Student: The target is a thioredoxin domain-containing protein from Lactobacillus: MKVIKKEEKTTLDNAILYFNDAGCSLCYTENQAVERLDSEFGNIIPIYKVDANENFDLAKKYQVYSAPSVVLIKNGNKVDQFSKHLDFDQMKIVFNYYFGGLKNDR

The starting nanobody, numbered sequentially, is: QVQLQESGGGLVQAGGSLRLSCAASGSISSLRWLGWYRQAPGKQRELVAVIFGGFLYYADSVKGRFTISRDNAKNTVYLQMDSLRPEDTAVYYCNAISADPISQNYWGQGTQVTVSS

Modelled complex:
Amino acid sequence: MKVIKKEEKTTLDNAILYFNDAGCSLCYTENQAVERLDSEFGNIIPIYKVDANENFDLAKKYQVYSAPSVVLIKNGNKVDQFSKHLDFDQMKIVFNYYFGGLKNDR
Amino acid sequence: QVQLQESGGGLVQAGGSLRLSCAASGSISSLRWLGWYRQAPGKQRELVAVIFGGFLYYADSVKGRFTISRDNAKNTVYLQMDSLRPEDTAVYYCNAISADPISQNYWGQGTQVTVSS
Repeated sequence: MKVIKKEEKTTLDNAILYFNDAGCSLCYTENQAVERLDSEFGNIIPIYKVDANENFDLAKKYQVYSAPSVVLIKNGNKVDQFSKHLDFDQMKIVFNYYFGGLKNDR
Repeated sequence: QVQLQESGGGLVQAGGSLRLSCAASGSISSLRWLGWYRQAPGKQRELVAVIFGGFLYYADSVKGRFTISRDNAKNTVYLQMDSLRPEDTAVYYCNAISADPISQNYWGQGTQVTVSS
């Protein structure tokens, strides 16, 4: 899983941003679900782990108010956001809904 | 703020049918994930069927036999289960996720389905 470094400016076209907080006990289970998603689909679109405490500009831009949060970006725009814990199966269904047509790697 | 209550479980012979209902205490028209999970004794909970936006998903083990649907006027989600098999025996759970700005993940209490051979 790719990590967005502090103050890095990144142009995001198709991406998933996983906002977390190092002190978040609920993030342990969400980390496992996101790692499984990355192993299966990270070659189709990039999945970024974002430390919410070190990336206030990104959190503000995408209106992220809590961790864990998963933000989906398609064609440069936020198309969905999930606050609270999602399991791997829920994430996979959401991923395929928004990004299932991008399975051909170019 | 949404409470989910399943009903319609019971004992049925193999080859039979059941219709599960999941009544919501609030409007389901604003819920964008409406799904059914099941958990058999000694196994992990598994996803069975989902309505997400306009997308329908079915686990391979139930595809062609189970149908998920919703009735927004009754705030109810259904799972029609046909051609039931003993391996469909499980506790079935209704699951929903609310719309923005803050998604909430809601679970029902479960209803037992037992399929005898």

Tutor: Every structure and outcome here is a prediction, and none rests on a binding measurement.

Student: The first trial makes the binder replacements Y57R in CDR2 and D100S in CDR3. What do the old residues touch?

Tutor: Y57 rests against the target's I93, and D100 sits near the target's D80, a like charge. Together the replacements are predicted to impair binding. No reliable bound arrangement emerges, so the new contacts are unknown and neither edit can be singled out.

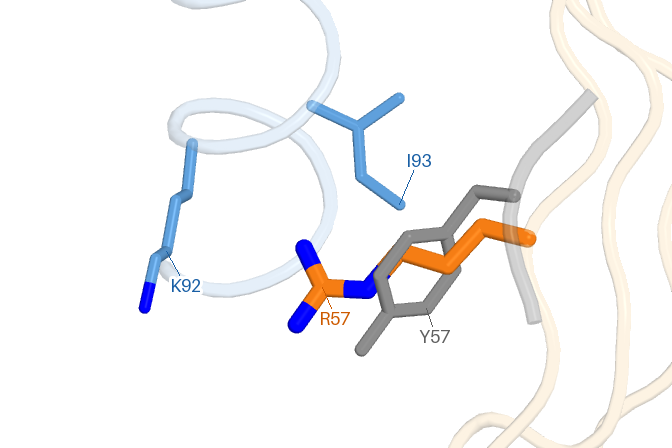
Y57R beside target K92 and I93, with the old side chain gray, the new one orange and target residues blue. Here and below, any dashes link polar atoms that lie close in one sampled model; only those that persist from model to model count as bonds in the text.

Student: What about S103L, in CDR3?

Tutor: S103 hydrogen-bonds to the backbone of target Q81 and lies against F82. The leucine version is a poorer predicted binder than the starting design, and its placement is uncertain. Leucine lacks the hydroxyl and may be too bulky so close to the target's strand.

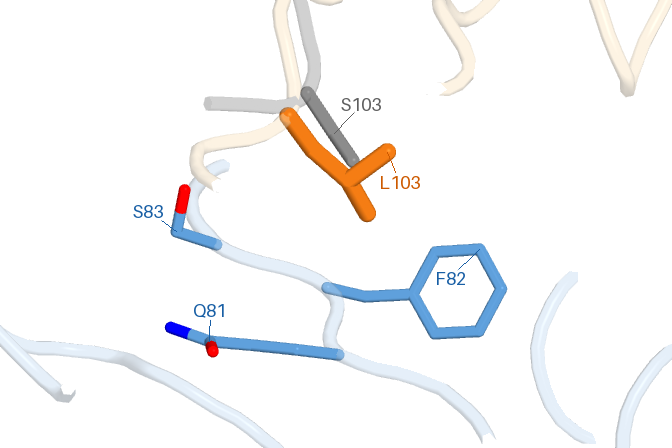
S103L with target Q81, F82 and S83.

Student: Suppose V50T in CDR2 comes with I102T in CDR3.

Tutor: V50 only grazes the target's I93, and I102 its S83. Predicted binding is about unchanged, so the starting design remains the current lead. T50 settles against I93, while T102 brushes S83 and K84. These marginal positions seem to tolerate a small polar side chain.

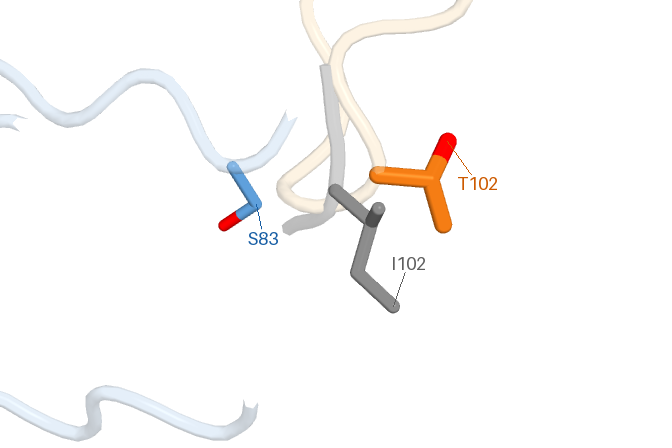
I102T next to target S83.

Student: How does F52I, in CDR2, fare?

Tutor: F52 nestles among the target's F82, V94, Y97 and Y98. Isoleucine there is predicted to impair binding, and the complex cannot be modelled with confidence. A shorter, branched side chain probably cannot fill this largely aromatic patch as a flat ring does.

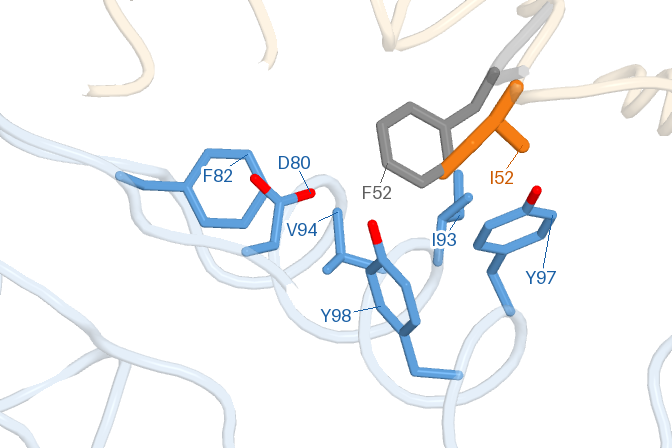
F52I amid target D80, F82, I93, V94, Y97 and Y98.

Student: What happens when G53R, in CDR2, is paired with D100S?

Tutor: G53 hardly reaches the target's Y97, and D100 has that like-charge encounter with D80. This pair gives a better predicted binder, which becomes the current lead. R53 forms a salt bridge with D80, leans on Y97 and hydrogen-bonds to Y98, while S100 makes no lasting contact. Adding a positive charge and removing a negative one both plausibly suit D80, though their shares cannot be separated.

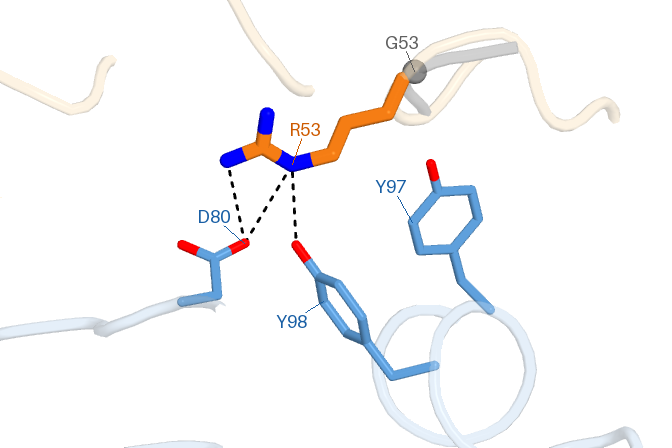
G53R with target D80, Y97 and Y98.

Student: And P101L, in CDR3?

Tutor: P101 has no consistent contact with the target. The replacement is predicted to improve binding and joins the current lead. L101 reaches the target's Q63, so the gain may come from added packing, or from freeing the loop of proline's backbone constraint.

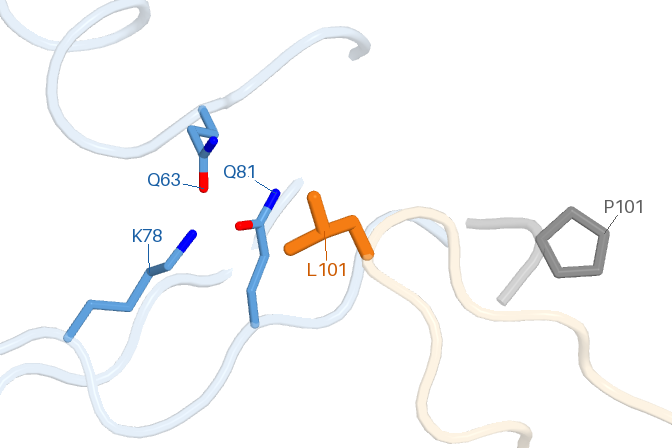
P101L near target Q63, K78 and Q81, with the old binder laid onto the new pose.

Student: What does R32S do in CDR1?

Tutor: R32 makes a salt bridge with target D80, hydrogen-bonds to the Q81 backbone and lies against F82. With serine, the design is a poorer predicted binder than the current lead. S32 makes no steady contact, and although the binder's S103 regains a bond to the Q81 backbone, that apparently cannot make up for the lost reach and charge.

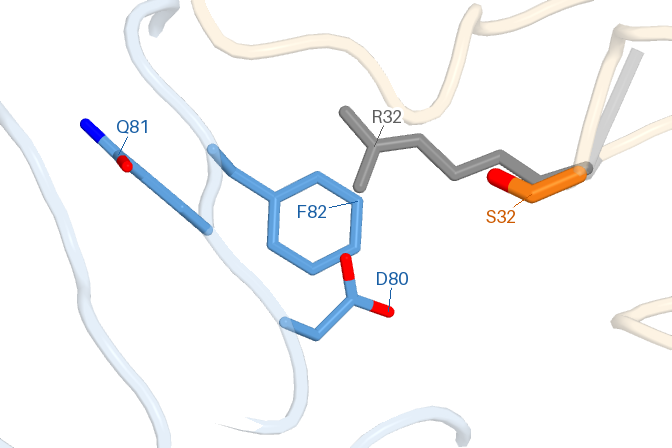
R32S with target D80, Q81 and F82.

Student: What if Y57R is made alone?

Tutor: Y57 still lies against the target's I93. On its own, the replacement is predicted to impair binding. R57 also touches I93, but the binder's framework Y37 loses its hydrogen bond to target D87. Arginine may cover a hydrophobic side chain less well than a ring does, and may shift the binder's seating.

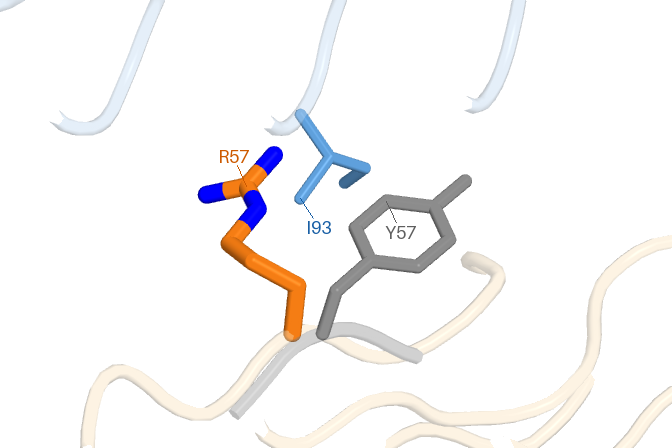
Y57R beside target I93.

Student: How about R32K together with I102G?

Tutor: R32 engages the target's D80, Q81 and F82, while I102 just brushes S83. The combination is predicted to improve binding, and both replacements enter the current lead. K32 keeps arginine's interactions, and G102 lightly touches S83 and K84. Nearby, the binder's S103 gives up a backbone hydrogen bond to S83 but bonds to the Q81 backbone and meets F82. Glycine may let the loop resettle, or lysine may fit more neatly; the trial cannot tell which.

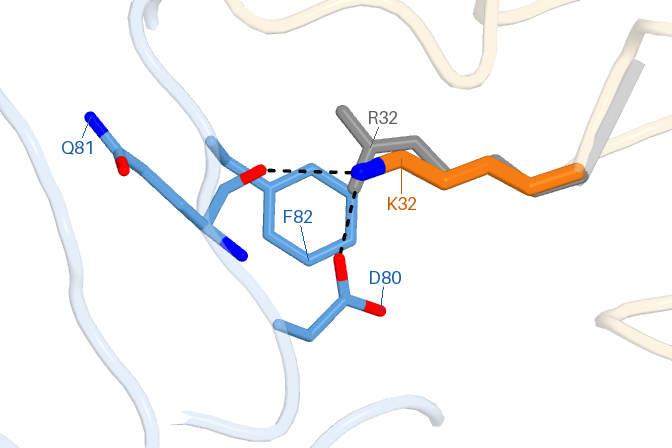
R32K with target D80, Q81 and F82.

Student: Does G54D, in CDR2, make a difference?

Tutor: G54 has no steady partner on the target. Predicted binding stays about level, and the current lead is kept. D54 touches and hydrogen-bonds to target Y97, the binder's F55 meets I93, and its N95 bonds to Q90. The extra contacts do not explain the flat result, though the cost of stripping water from aspartate may offset them.

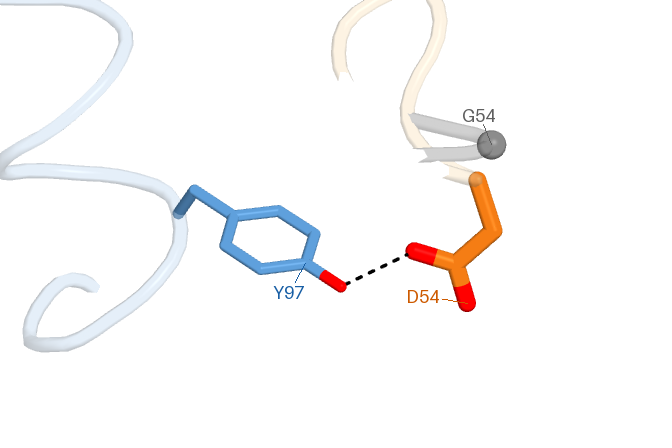
G54D next to target Y97.

Student: What comes of K32R with I97L, in CDR3?

Tutor: K32 holds the target's D80, Q81 and F82, and the binder's I97 also rests on F82. The result is a poorer predicted binder. R32 retains those partners and L97 reaches L86 as well as F82, but the binder's L101 and S103 lose hydrogen bonds to target S83. Either replacement might be nudging CDR3 out of position.

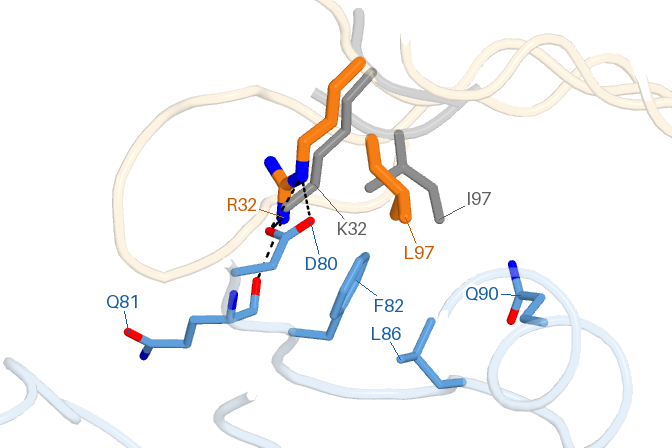
K32R and I97L with target D80, Q81, F82, L86 and Q90.

Student: And methionine at position 52, F52M?

Tutor: F52 occupies the patch formed by target F82, V94, Y97 and Y98. This replacement is predicted to impair binding severely. M52 touches the same residues, so contacts alone do not account for the drop. As with isoleucine, the likely shortfall is the missing rigid aromatic face.

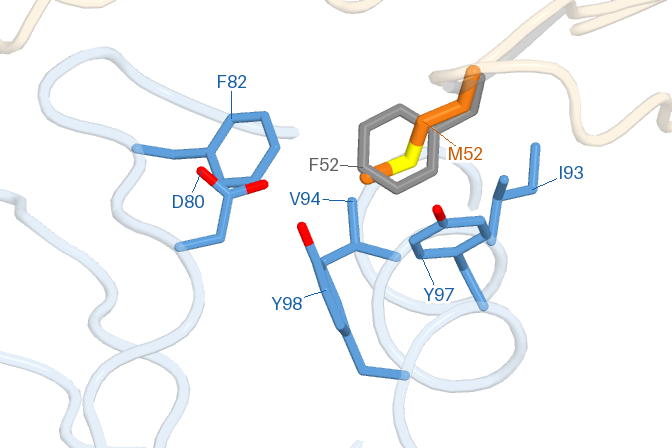
F52M amid target D80, F82, I93, V94, Y97 and Y98.

Student: Take W33M, in CDR1, along with Y57D.

Tutor: W33 lies against the target's Q90 and I93, and Y57 against I93. Changing both makes a poorer predicted binder. M33 touches F82 and Q90 but leaves I93, which D57 still meets and the binder's F52 and F55 now contact. Losing these rings and placing a charge beside I93 could each hurt.

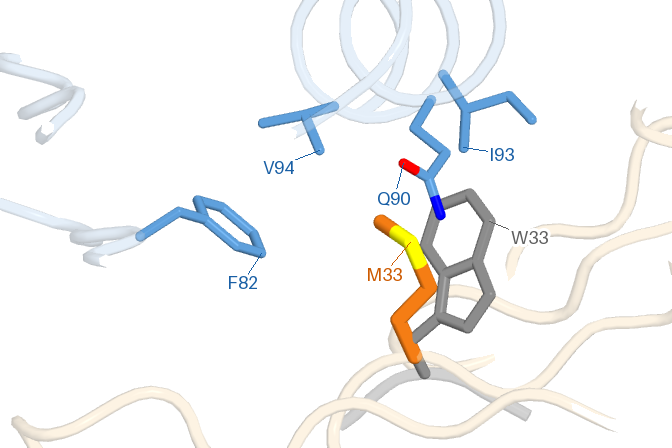
W33M with target F82, Q90, I93 and V94.

Student: What about V50I plus Y57S?

Tutor: V50 skims the target's I93, while Y57 sits firmly on it. The pair is predicted to impair binding. Both I50 and S57 contact I93, but a slightly larger residue at 50 probably cannot substitute for the ring at 57. That fits the other replacements of Y57, though this trial does not isolate it.

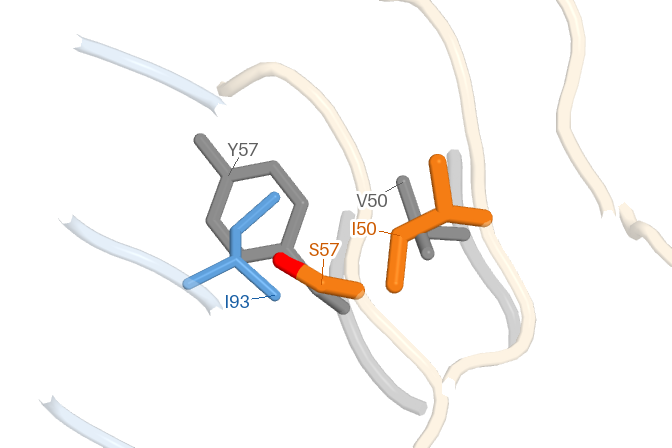
Y57S and V50I around target I93.

Student: How do F52L and S103T do together?

Tutor: F52 contacts target F82, V94, Y97 and Y98. S103 now hydrogen-bonds to the backbones of Q81 and S83 and lies against F82 and S83. This variant is a poorer predicted binder than the current lead. L52 touches I93, V94 and Y97 but loses F82 and Y98. T103 keeps the packing without the hydrogen bonds, perhaps because its extra methyl misaligns the hydroxyl. Either loss could be responsible.

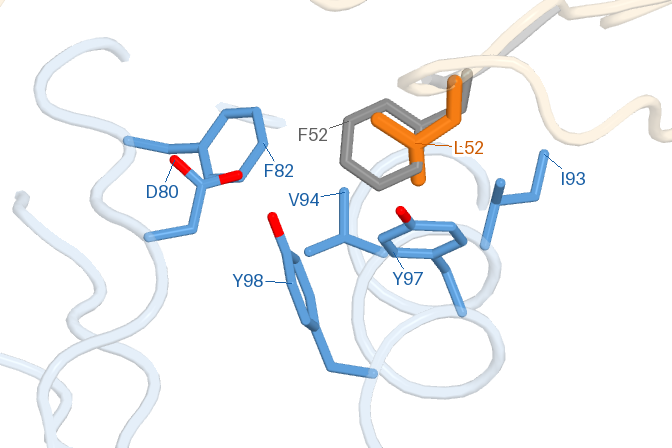
F52L amid target D80, F82, I93, V94, Y97 and Y98.

Student: Suppose K32R is combined with R53G.

Tutor: Both old residues form salt bridges with target D80; K32 also engages Q81 and F82, and R53 engages Y97 and Y98. The outcome is a far poorer predicted binder. G53 has no lasting contact, and R32 keeps D80 and F82 but misses the Q81 backbone. The binder's L101 and S103 lose their bonds to S83, although its N95 gains one to Q90. Removing R53 is a plausible main cause, but the S83 bonds also vanish in the other trial containing K32R, so that replacement may contribute.

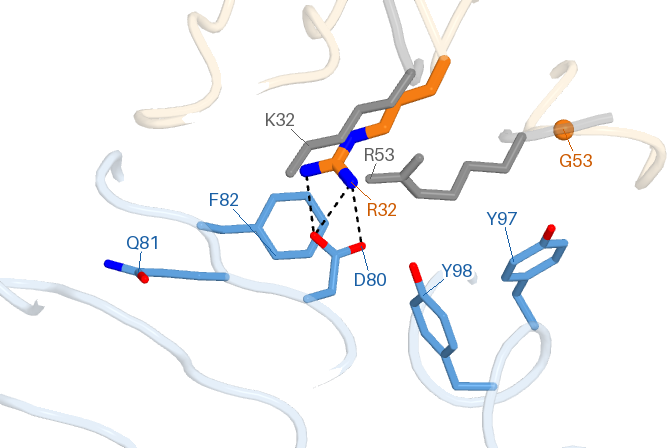
K32R and R53G with target D80, Q81, F82, Y97 and Y98.

Student: What does N105Q do in CDR3?

Tutor: In the current lead, the binder's N105 makes only glancing contact with target H85. Glutamine is predicted to improve binding and is carried forward. Q105 hydrogen-bonds to the H85 backbone and to Q90, and the binder's G102 gains a backbone bond to K84. Asparagine reaches H85 and Q90 in the starting design, so the extra methylene probably restores bonds that slipped as the loop changed.

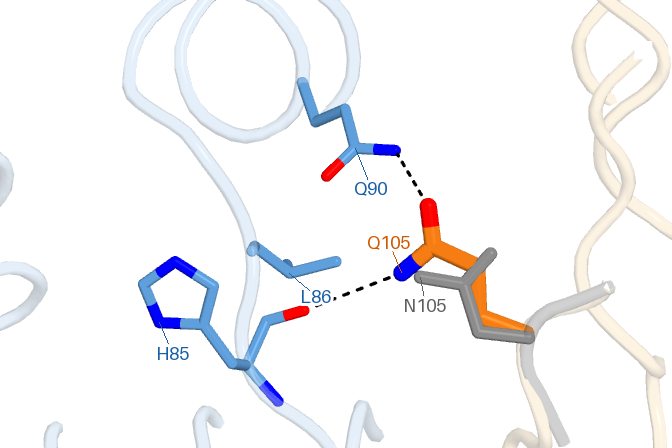
N105Q with target H85, L86 and Q90.

Student: Which design comes out best overall?

Tutor: The one carrying R32K, G53R, D100S, P101L, I102G and N105Q. It is a far better predicted binder than the start, with a confidently modelled interface: QVQLQESGGGLVQAGGSLRLSCAASGSISSLKWLGWYRQAPGKQRELVAVIFRGFLYYADSVKGRFTISRDNAKNTVYLQMDSLRPEDTAVYYCNAISASLGSQQYWGQGTQVTVSS

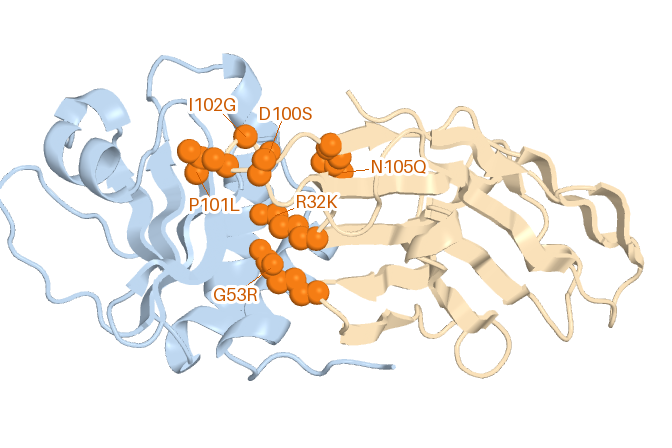
The whole final complex, with the target pale blue, the binder pale orange and the side chains that differ from the start as orange spheres.

Student: So what does this target want from a binder?

Tutor: The predictions favor aromatic side chains over its hydrophobic surface. The clearest case is the binder's F52, set among target F82, V94, Y97 and Y98. Y57 covers the target's I93, as does W33, although W33 is never changed alone.

Around target D80, they favor long, positively charged side chains at binder positions 32 and 53, with lysine and arginine in the best design, alongside a neutral residue at 100.

Along the target's stretch from Q81 to H85, they favor a CDR3 that can hydrogen-bond closely: a small serine at 103 and a glutamine at 105 that also reaches Q90. Leucine at 101 adds packing against target Q63 and Y65, and glycine is well accommodated at 102.

The modelled outcomes argue against giving up the rings at 52 or 57, shrinking 32 to serine, or enlarging 103. They also warn against judging by contacts alone, since a side chain can keep every partner, or gain new ones, without improving predicted binding.